Q: The target is a cyanovirin-N domain-containing protein from Fusarium: MSTSETYVIRVSCESHEVNGMHVTHNSDKNLILTLDNVGTLDFCLQYNINETALILKDDLRSDFLSVIGPSGRGPYKLRTSPETRPFGIGSMIYHGFSMNVLDDGTGDHLLGIADENINDGHWVAWRNPNGSGEWSVYWVTPRPYNKEDLPGGVPIELILHSKE

The starting design is a 92-residue minibinder: LRIRRVSGRGRRAVLRISLKGSTSSDVFELDKENPELDKLWREYLKLFWKVENDGIPLTEEELKRFNEVVRKMAEILDKFYPDVIEVIEYDD

Backbone model:
């Protein structure tokens, strides 16, 4: 019997080393991008009438895909969250993602954010120059301060690819 | 301006903005027209990213300042966006 449809999240970024990377957890359970063929995160779509949520498959805590950032401004960091309420010191959005079918014959979807307060943003891959060298993903809105927050950030697309 | 207190982990304040039809750009355009808000926002961002990006916990002094900054920003924003600004204060 076919199980509920599951997705992996891949990066599309023409002419950059992050192209083709996919979302995984590092050892600290932070979301990062990798080319490693092992340890992909699988997400299940949680249907609702107005908004889309993605739940990490086979997670004991049923974590949600979420973004967390300064309320109303961003940038918002992509992560998984075991709770549906705000935690940390920022605002969390865990539903209100959008999935738009790509017009390229693959059947893949473009992942975005439909939340009315931040839907004018885009995804950015970022490697903290003072950090571990791992790539993280952020949703950035059009504000002058975003370049100062994520120096060297790379605009990307996130692709939901069905594993079936 | 609504202030809601919630029992939870950590003593912190969370600024919540729910502006129908608004984007994050609208909030930050007010920064350019209000120097006090711009200064508070820069302090907020510095402390926010120290925790959320760098993984470094705030000191007690920094946490007190962060909560103060959130409250001050909420008060300014409430003048421009009445009835949609909320501060959620968590207690240990």
């Amino acid at each position: 019997m076919s199980t509920s449809e599951t997705y992996v999240i891949r990066v599309s970024c023409e002419s950059h080393e992050v192209n083709g990377m996919h979302v995984t957890h590092n050892s600290d359970k932070n979301l990062i991008l990798t080319l490693d063929n092992v340890g992909t995160l699988d997400f299940c779509l949680q249907y609702n009438i107005n908004e889309t949520a993605l739940i990490l498959k086979d997670d004991l805590r049923s974590d949600f895909l979420s973004v967390i950032g300064p309320s109303g401004r961003g940038p918002y960091k992509l992560r998984t969250s075991p709770e549906t309420r705000p935690f940390g010191i920022g605002s969390m959005i865990y539903h209100g993602f959008s999935m738009n079918v790509l017009d390229d014959g693959t059947g893949d979807h473009l992942l975005g954010i439909a939340d009315e307060n931040i839907n004018d943003g885009h995804w950015v891959a970022w490697r903290n120059p003072n950090g571990s060298g791992e790539w993280s993903v952020y949703w950035v809105t059009p504000r002058p301060y975003n370049k100062e927050d994520l120096p060297g950030g790379v605009p990307i697309e996130l692709i939901l690819h069905s594993k079936e | 301006l609504r202030i809601r207190r919630v029992s939870g982990r950590g003593r912190r304040a969370v600024l919540r903005i729910s502006l129908k039809g608004s984007t994050s750009s609208d909030v930050f355009e007010l920064d350019k027209e209000n120097p006090e808000l711009d200064k508070l926002w820069r302090e907020y961002l510095k402390l926010f990213w120290k925790v959320e990006n760098d993984g470094i916990p705030l000191t007690e002094e920094e946490l007190k300042r962060f909560n103060e900054v959130v409250r001050k920003m909420a008060e300014i924003l409430d003048k421009f966006y009445p009835d949609v600004i909320e501060v959620i204060e968590y207690d240990d």

Where is the site?

A: It spans target residues I68 to R79, loops R85 to G90 and E116 to D120, and a region including W126, Y138 and T141 to L150. All structures and effects here are computed, not measured. Each variant is built on the best design so far, the incumbent, and compared with it.

Q: Binder F48 sits in helix 2. What is predicted for binding with F48L?

A: Decline. Neither design has a reliable pose, so contacts cannot explain it. F48 stays.

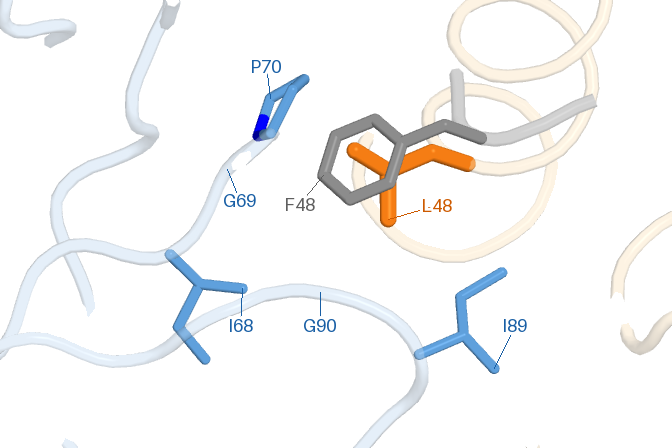
F48L beside target I68, P70 and I89, with the old side chain gray, the new orange and target residues blue. Each close-up shows one of several predicted models, with close polar atoms joined by dashes; the discussion ignores those that don't recur across predictions.

Q: Do L19F in strand 2 and Y44E in helix 2 together make the association less stable?

A: No, it is predicted to be far more stable, and both are kept. A defined pose emerges, with E44 against target P70 and S71 and hydrogen-bonded to the latter, while F19 only grazes target N117. That suggests the glutamate matters more, though neither mutation is tested alone.

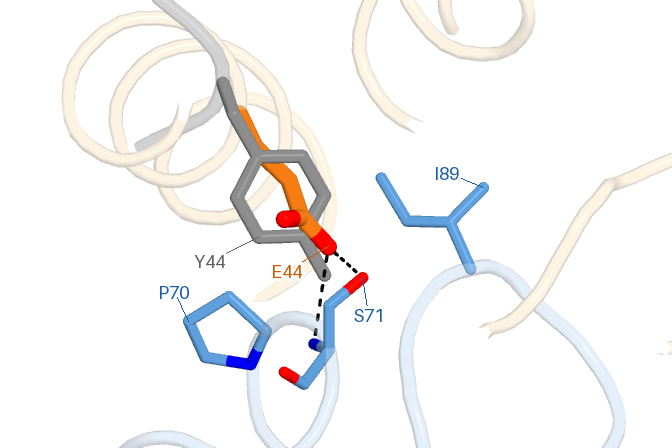
Y44E with target P70, S71 and I89.

Q: In helix 2, R42 forms a salt bridge with target D149, and F48 rests on target I68, G69, P70 and I89. Is R42Y with F48D a gain or a loss?

A: A large predicted loss, so both are dropped. The binder can no longer be placed reliably. Removing a charge pair and putting a carboxylate on a nonpolar patch could both contribute.

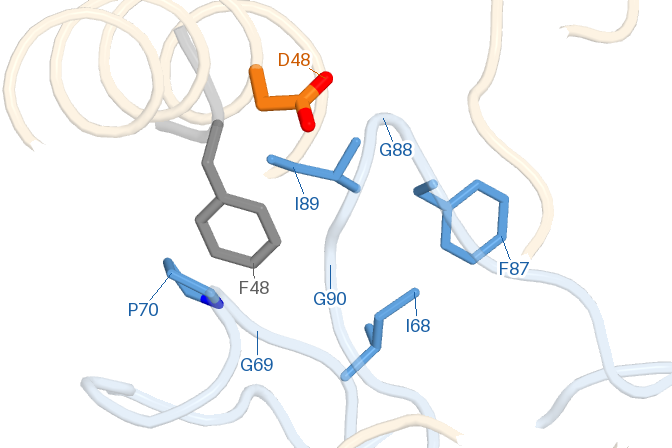
F48D with target I68, G69, P70 and I89.

Q: Loop residue S22 brushes target E116 and N117. Does S22V make a weaker binder?

A: No, a stronger one in the model, and it becomes the incumbent. The V22 backbone hydrogen-bonds to target N117, perhaps because branched valine restricts the loop's shape. Binder R9 also gains a salt bridge with target E83.

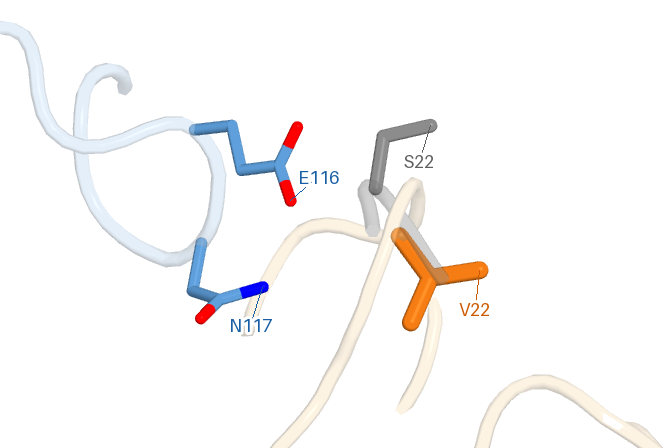
S22V with target E116 and N117.

Q: F48 still covers the patch around target P70 and I89. Would binding be better or worse after F48W?

A: Neither, it is expected to be similar, so F48 stays. Tryptophan also reaches target P75 and K77, but binder W49 and N53 lose their respective contacts there, which may cancel the benefit.

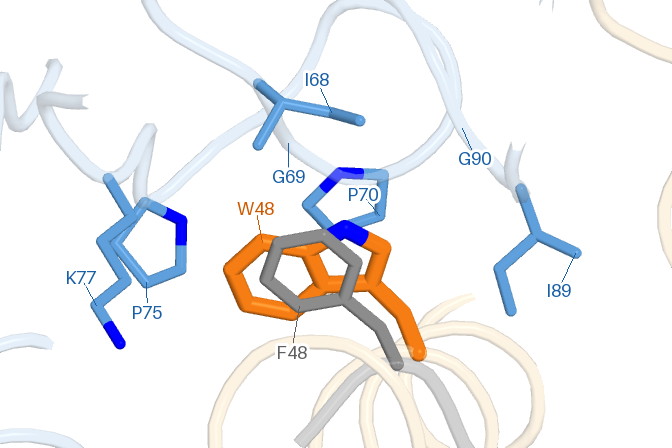
F48W with target P70, P75, K77 and I89.

Q: Say we put V22G into the loop that bonds to target N117. Gain, loss or no real change?

A: A predicted loss, and valine stays. The backbone bond disappears, as does binder S24's packing against target T141. Glycine probably leaves the loop too flexible.

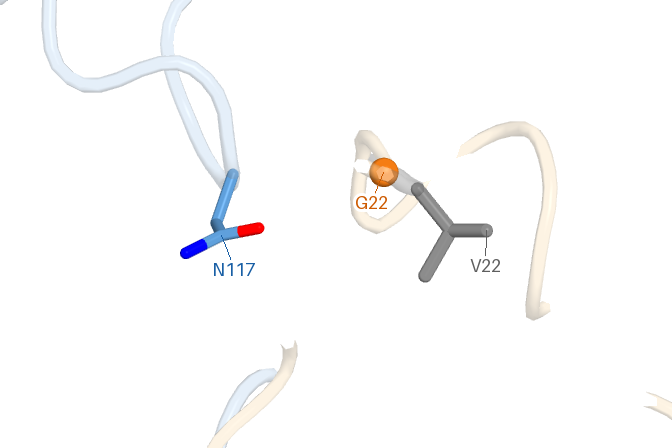
V22G with target N117.

Q: Loop residue L58 lies against target I89, and D92 in strand 3 hydrogen-bonds to the backbone of target G88. What is the modelled effect of L58I with D92I?

A: None, roughly, and neither is kept. I58 only skims target I89, and I92 touches target G88 without the bond. A new backbone bond from binder I17 to target S71 may compensate.

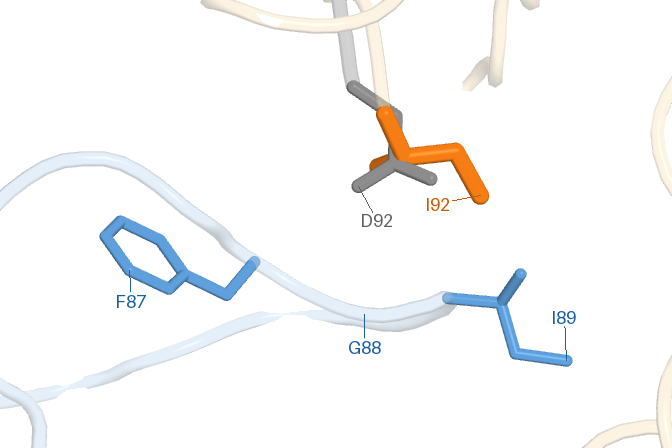
D92I with target F87, G88 and I89.

Q: F28 in helix 1 leans on target R143. Does F28A destabilize the association?

A: No, computed stability is about the same, and F28 stays. Alanine scarcely reaches target P142, but binder S24 bonds to target D120 and binder D31 pairs with target R143, possibly offsetting the missing ring.

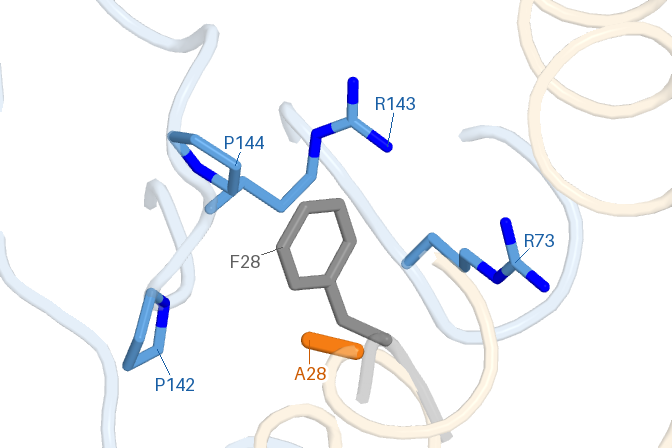
F28A with target R73, P142, R143 and P144.

Q: R42 pairs with target D149 but also lies near the positive target R143. Is R42M a gain or a loss?

A: Seemingly a loss, by the prediction, so arginine stays. Methionine makes little contact with target D149. The salt bridge apparently outweighs the nearby repulsion.

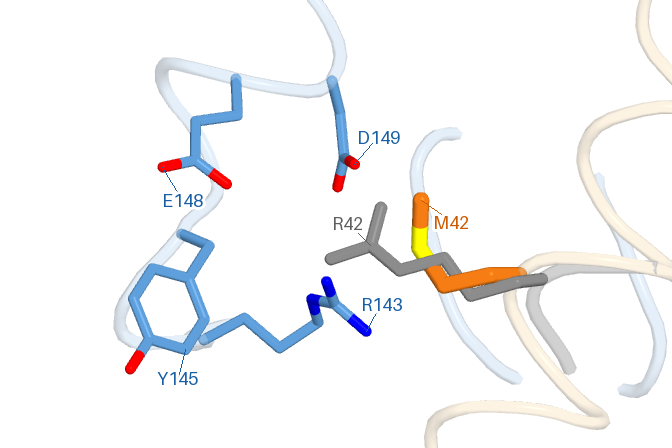
R42M with target R143, E148 and D149.

Q: F19 contacts target G72 and N117. In helix 3, F66 contacts target I89, and M73 grazes target S71 and R73. Do F19L, F66Y and M73R together weaken binding?

A: No, they are predicted to strengthen it, and all carry forward. The restored L19 bonds through its backbone to target N117. Y66 keeps its packing and bonds to the backbone of target G90, while binder R73 bonds to that of target S71. These hydrogen bonds plausibly help, but the credit cannot be divided.

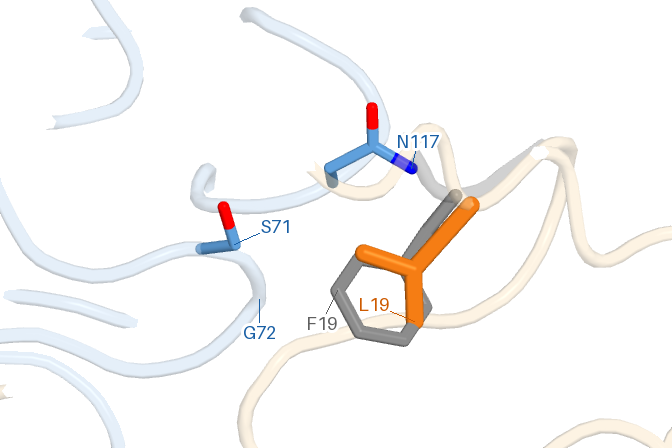
F19L with target S71, G72 and N117.

Q: Loop residue T23 lightly touches target E116, N117 and D120. Is binding better or worse after T23S?

A: Neither, it is expected to be similar, and T23 stays. Serine makes the same faint contacts, so the methyl group seems unimportant.

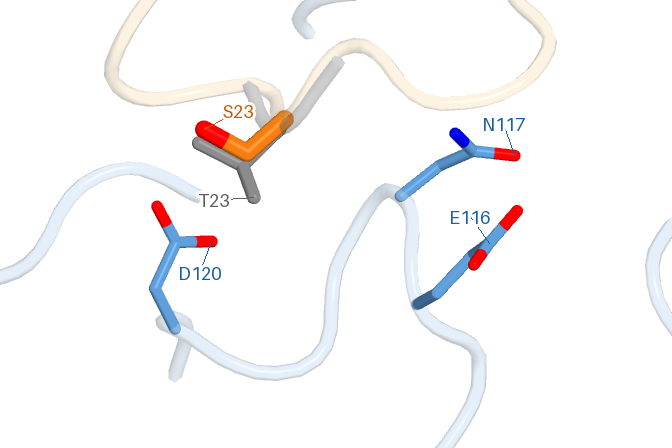
T23S with target E116, N117 and D120.

Q: R12 in strand 2 skims target G88, F28 now meets target R73, P142 and P144, and L45 in helix 2 covers target P70 and P75. Say we combine R12E, F28R and L45V. Gain, loss or no real change?

A: A modelled loss, and none is kept. E12 has no lasting contact, R28 lies against target R143, and V45 loses target P75. Reduced proline packing may be responsible, though no mutation is isolated.

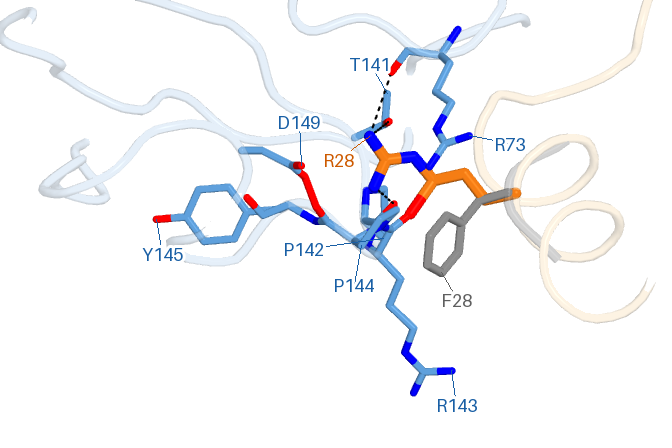
F28R with target R73, P142, R143 and P144.

Q: W49 in helix 2 sits against target P75, W126, Y138 and L150. What is predicted for W49F?

A: Improvement, making it the incumbent. Phenylalanine keeps all those partners except W126, and binder S24 gains bonds to the backbone of target G72 and N117, although other hydrogen bonds are lost. The smaller ring may let the binder settle differently.

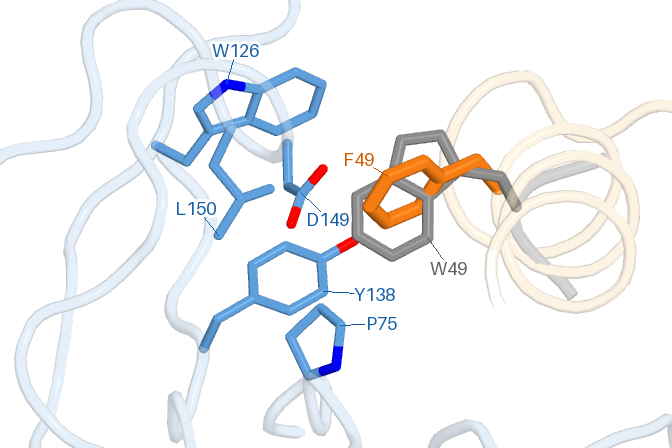
W49F with target P75, W126, Y138 and L150.

Q: With F49 beside it, F48 covers target I68 to P70, I89 and G90. Does F48W make this association less stable?

A: Yes, less stable in the model, so F48 stays. Tryptophan spreads onto target P75, K77 and Y138, while binder F49 loses P75 and Y138. The rings again seem to compete, at a greater cost with phenylalanine at 49.

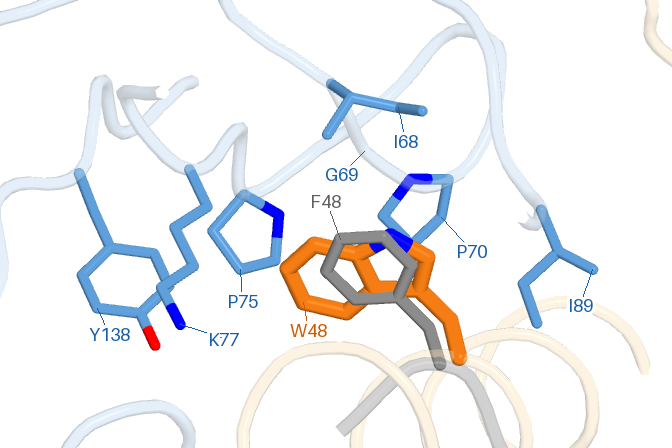
F48W with target P75, K77, I89 and Y138.

Q: D31 in helix 1 forms a salt bridge with target R73. Is D31E a gain or a loss?

A: A predicted gain, and it is kept. The bridge persists, and binder S24 and V27 now also pack against target R73. S24 trades its bonds to the target backbone for one to target D120. Glutamate's extra reach may allow a better fit around the arginine.

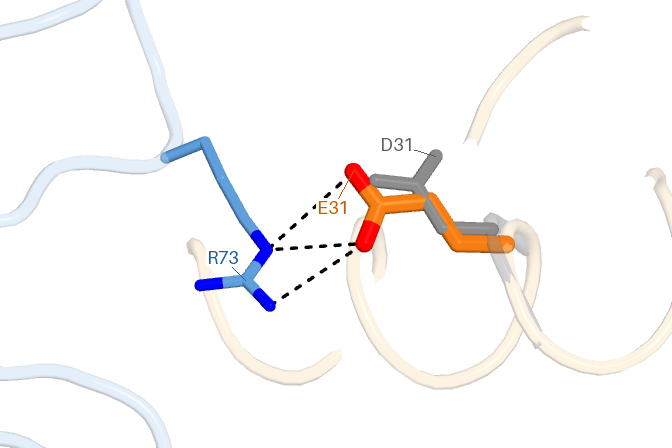
D31E with target R73.

Q: V6 in strand 1 just reaches target R85. Does V6R make a weaker binder?

A: No, predicted binding is essentially unchanged, and V6 stays. Arginine finds no steady partner, suggesting a peripheral position, though binder N53 regains a bond to target K77.

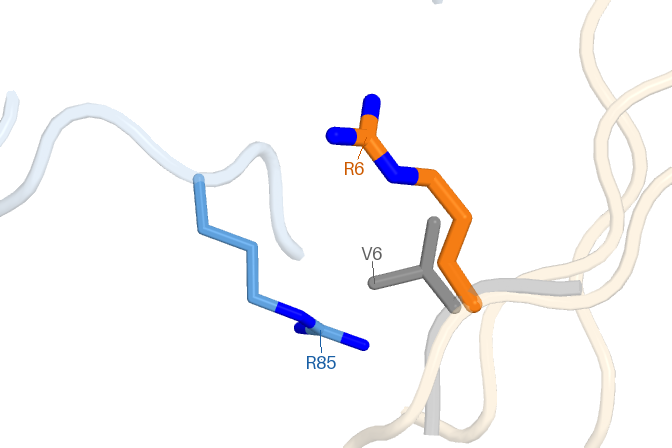
V6R with target R85.

Q: Which design ranks best overall?

A: The one carrying S22V, D31E, Y44E, W49F, F66Y and M73R, with a confident interface and far better predicted binding than the start: LRIRRVSGRGRRAVLRISLKGVTSSDVFELEKENPELDKLWREELKLFFKVENDGIPLTEEELKRYNEVVRKRAEILDKFYPDVIEVIEYDD

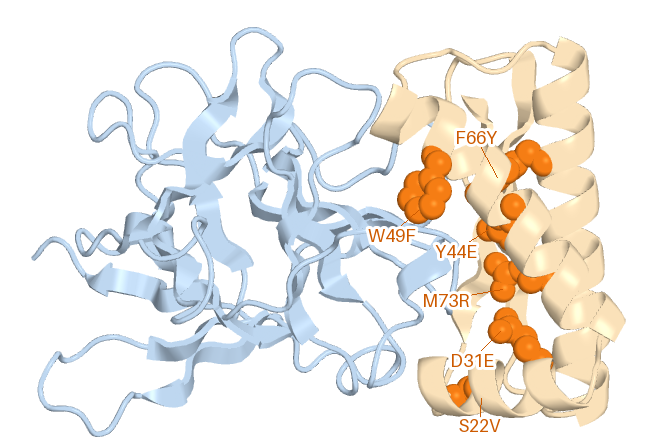
The final complex, with the target pale blue, the binder pale orange and side chains that differ from the start as orange spheres.

Q: What does this target want from a binder?

A: The predictions favor a nonpolar face on helix 2: L45 over target P70 and P75, F48 on target I68 to P70 and I89, and F49 against target P75, Y138 and L150. Around it they favor complementary charges, with binder E31 at target R73 and binder R42 at target E148 and D149, plus valine at 22 in the loop beside target N117. Binder E44, Y66 and R73 suit the surface around target P70, S71 and G90, though their support comes only from combined mutations.

They disfavor glycine at 22, methionine in place of R42, and leucine at 48 or tryptophan there beside F49. Aspartate at 48 and valine at 45 are suspect but not isolated. Binder positions 6, 23, 58 and 92 appear tolerant of the changes tried, as does 28 of alanine.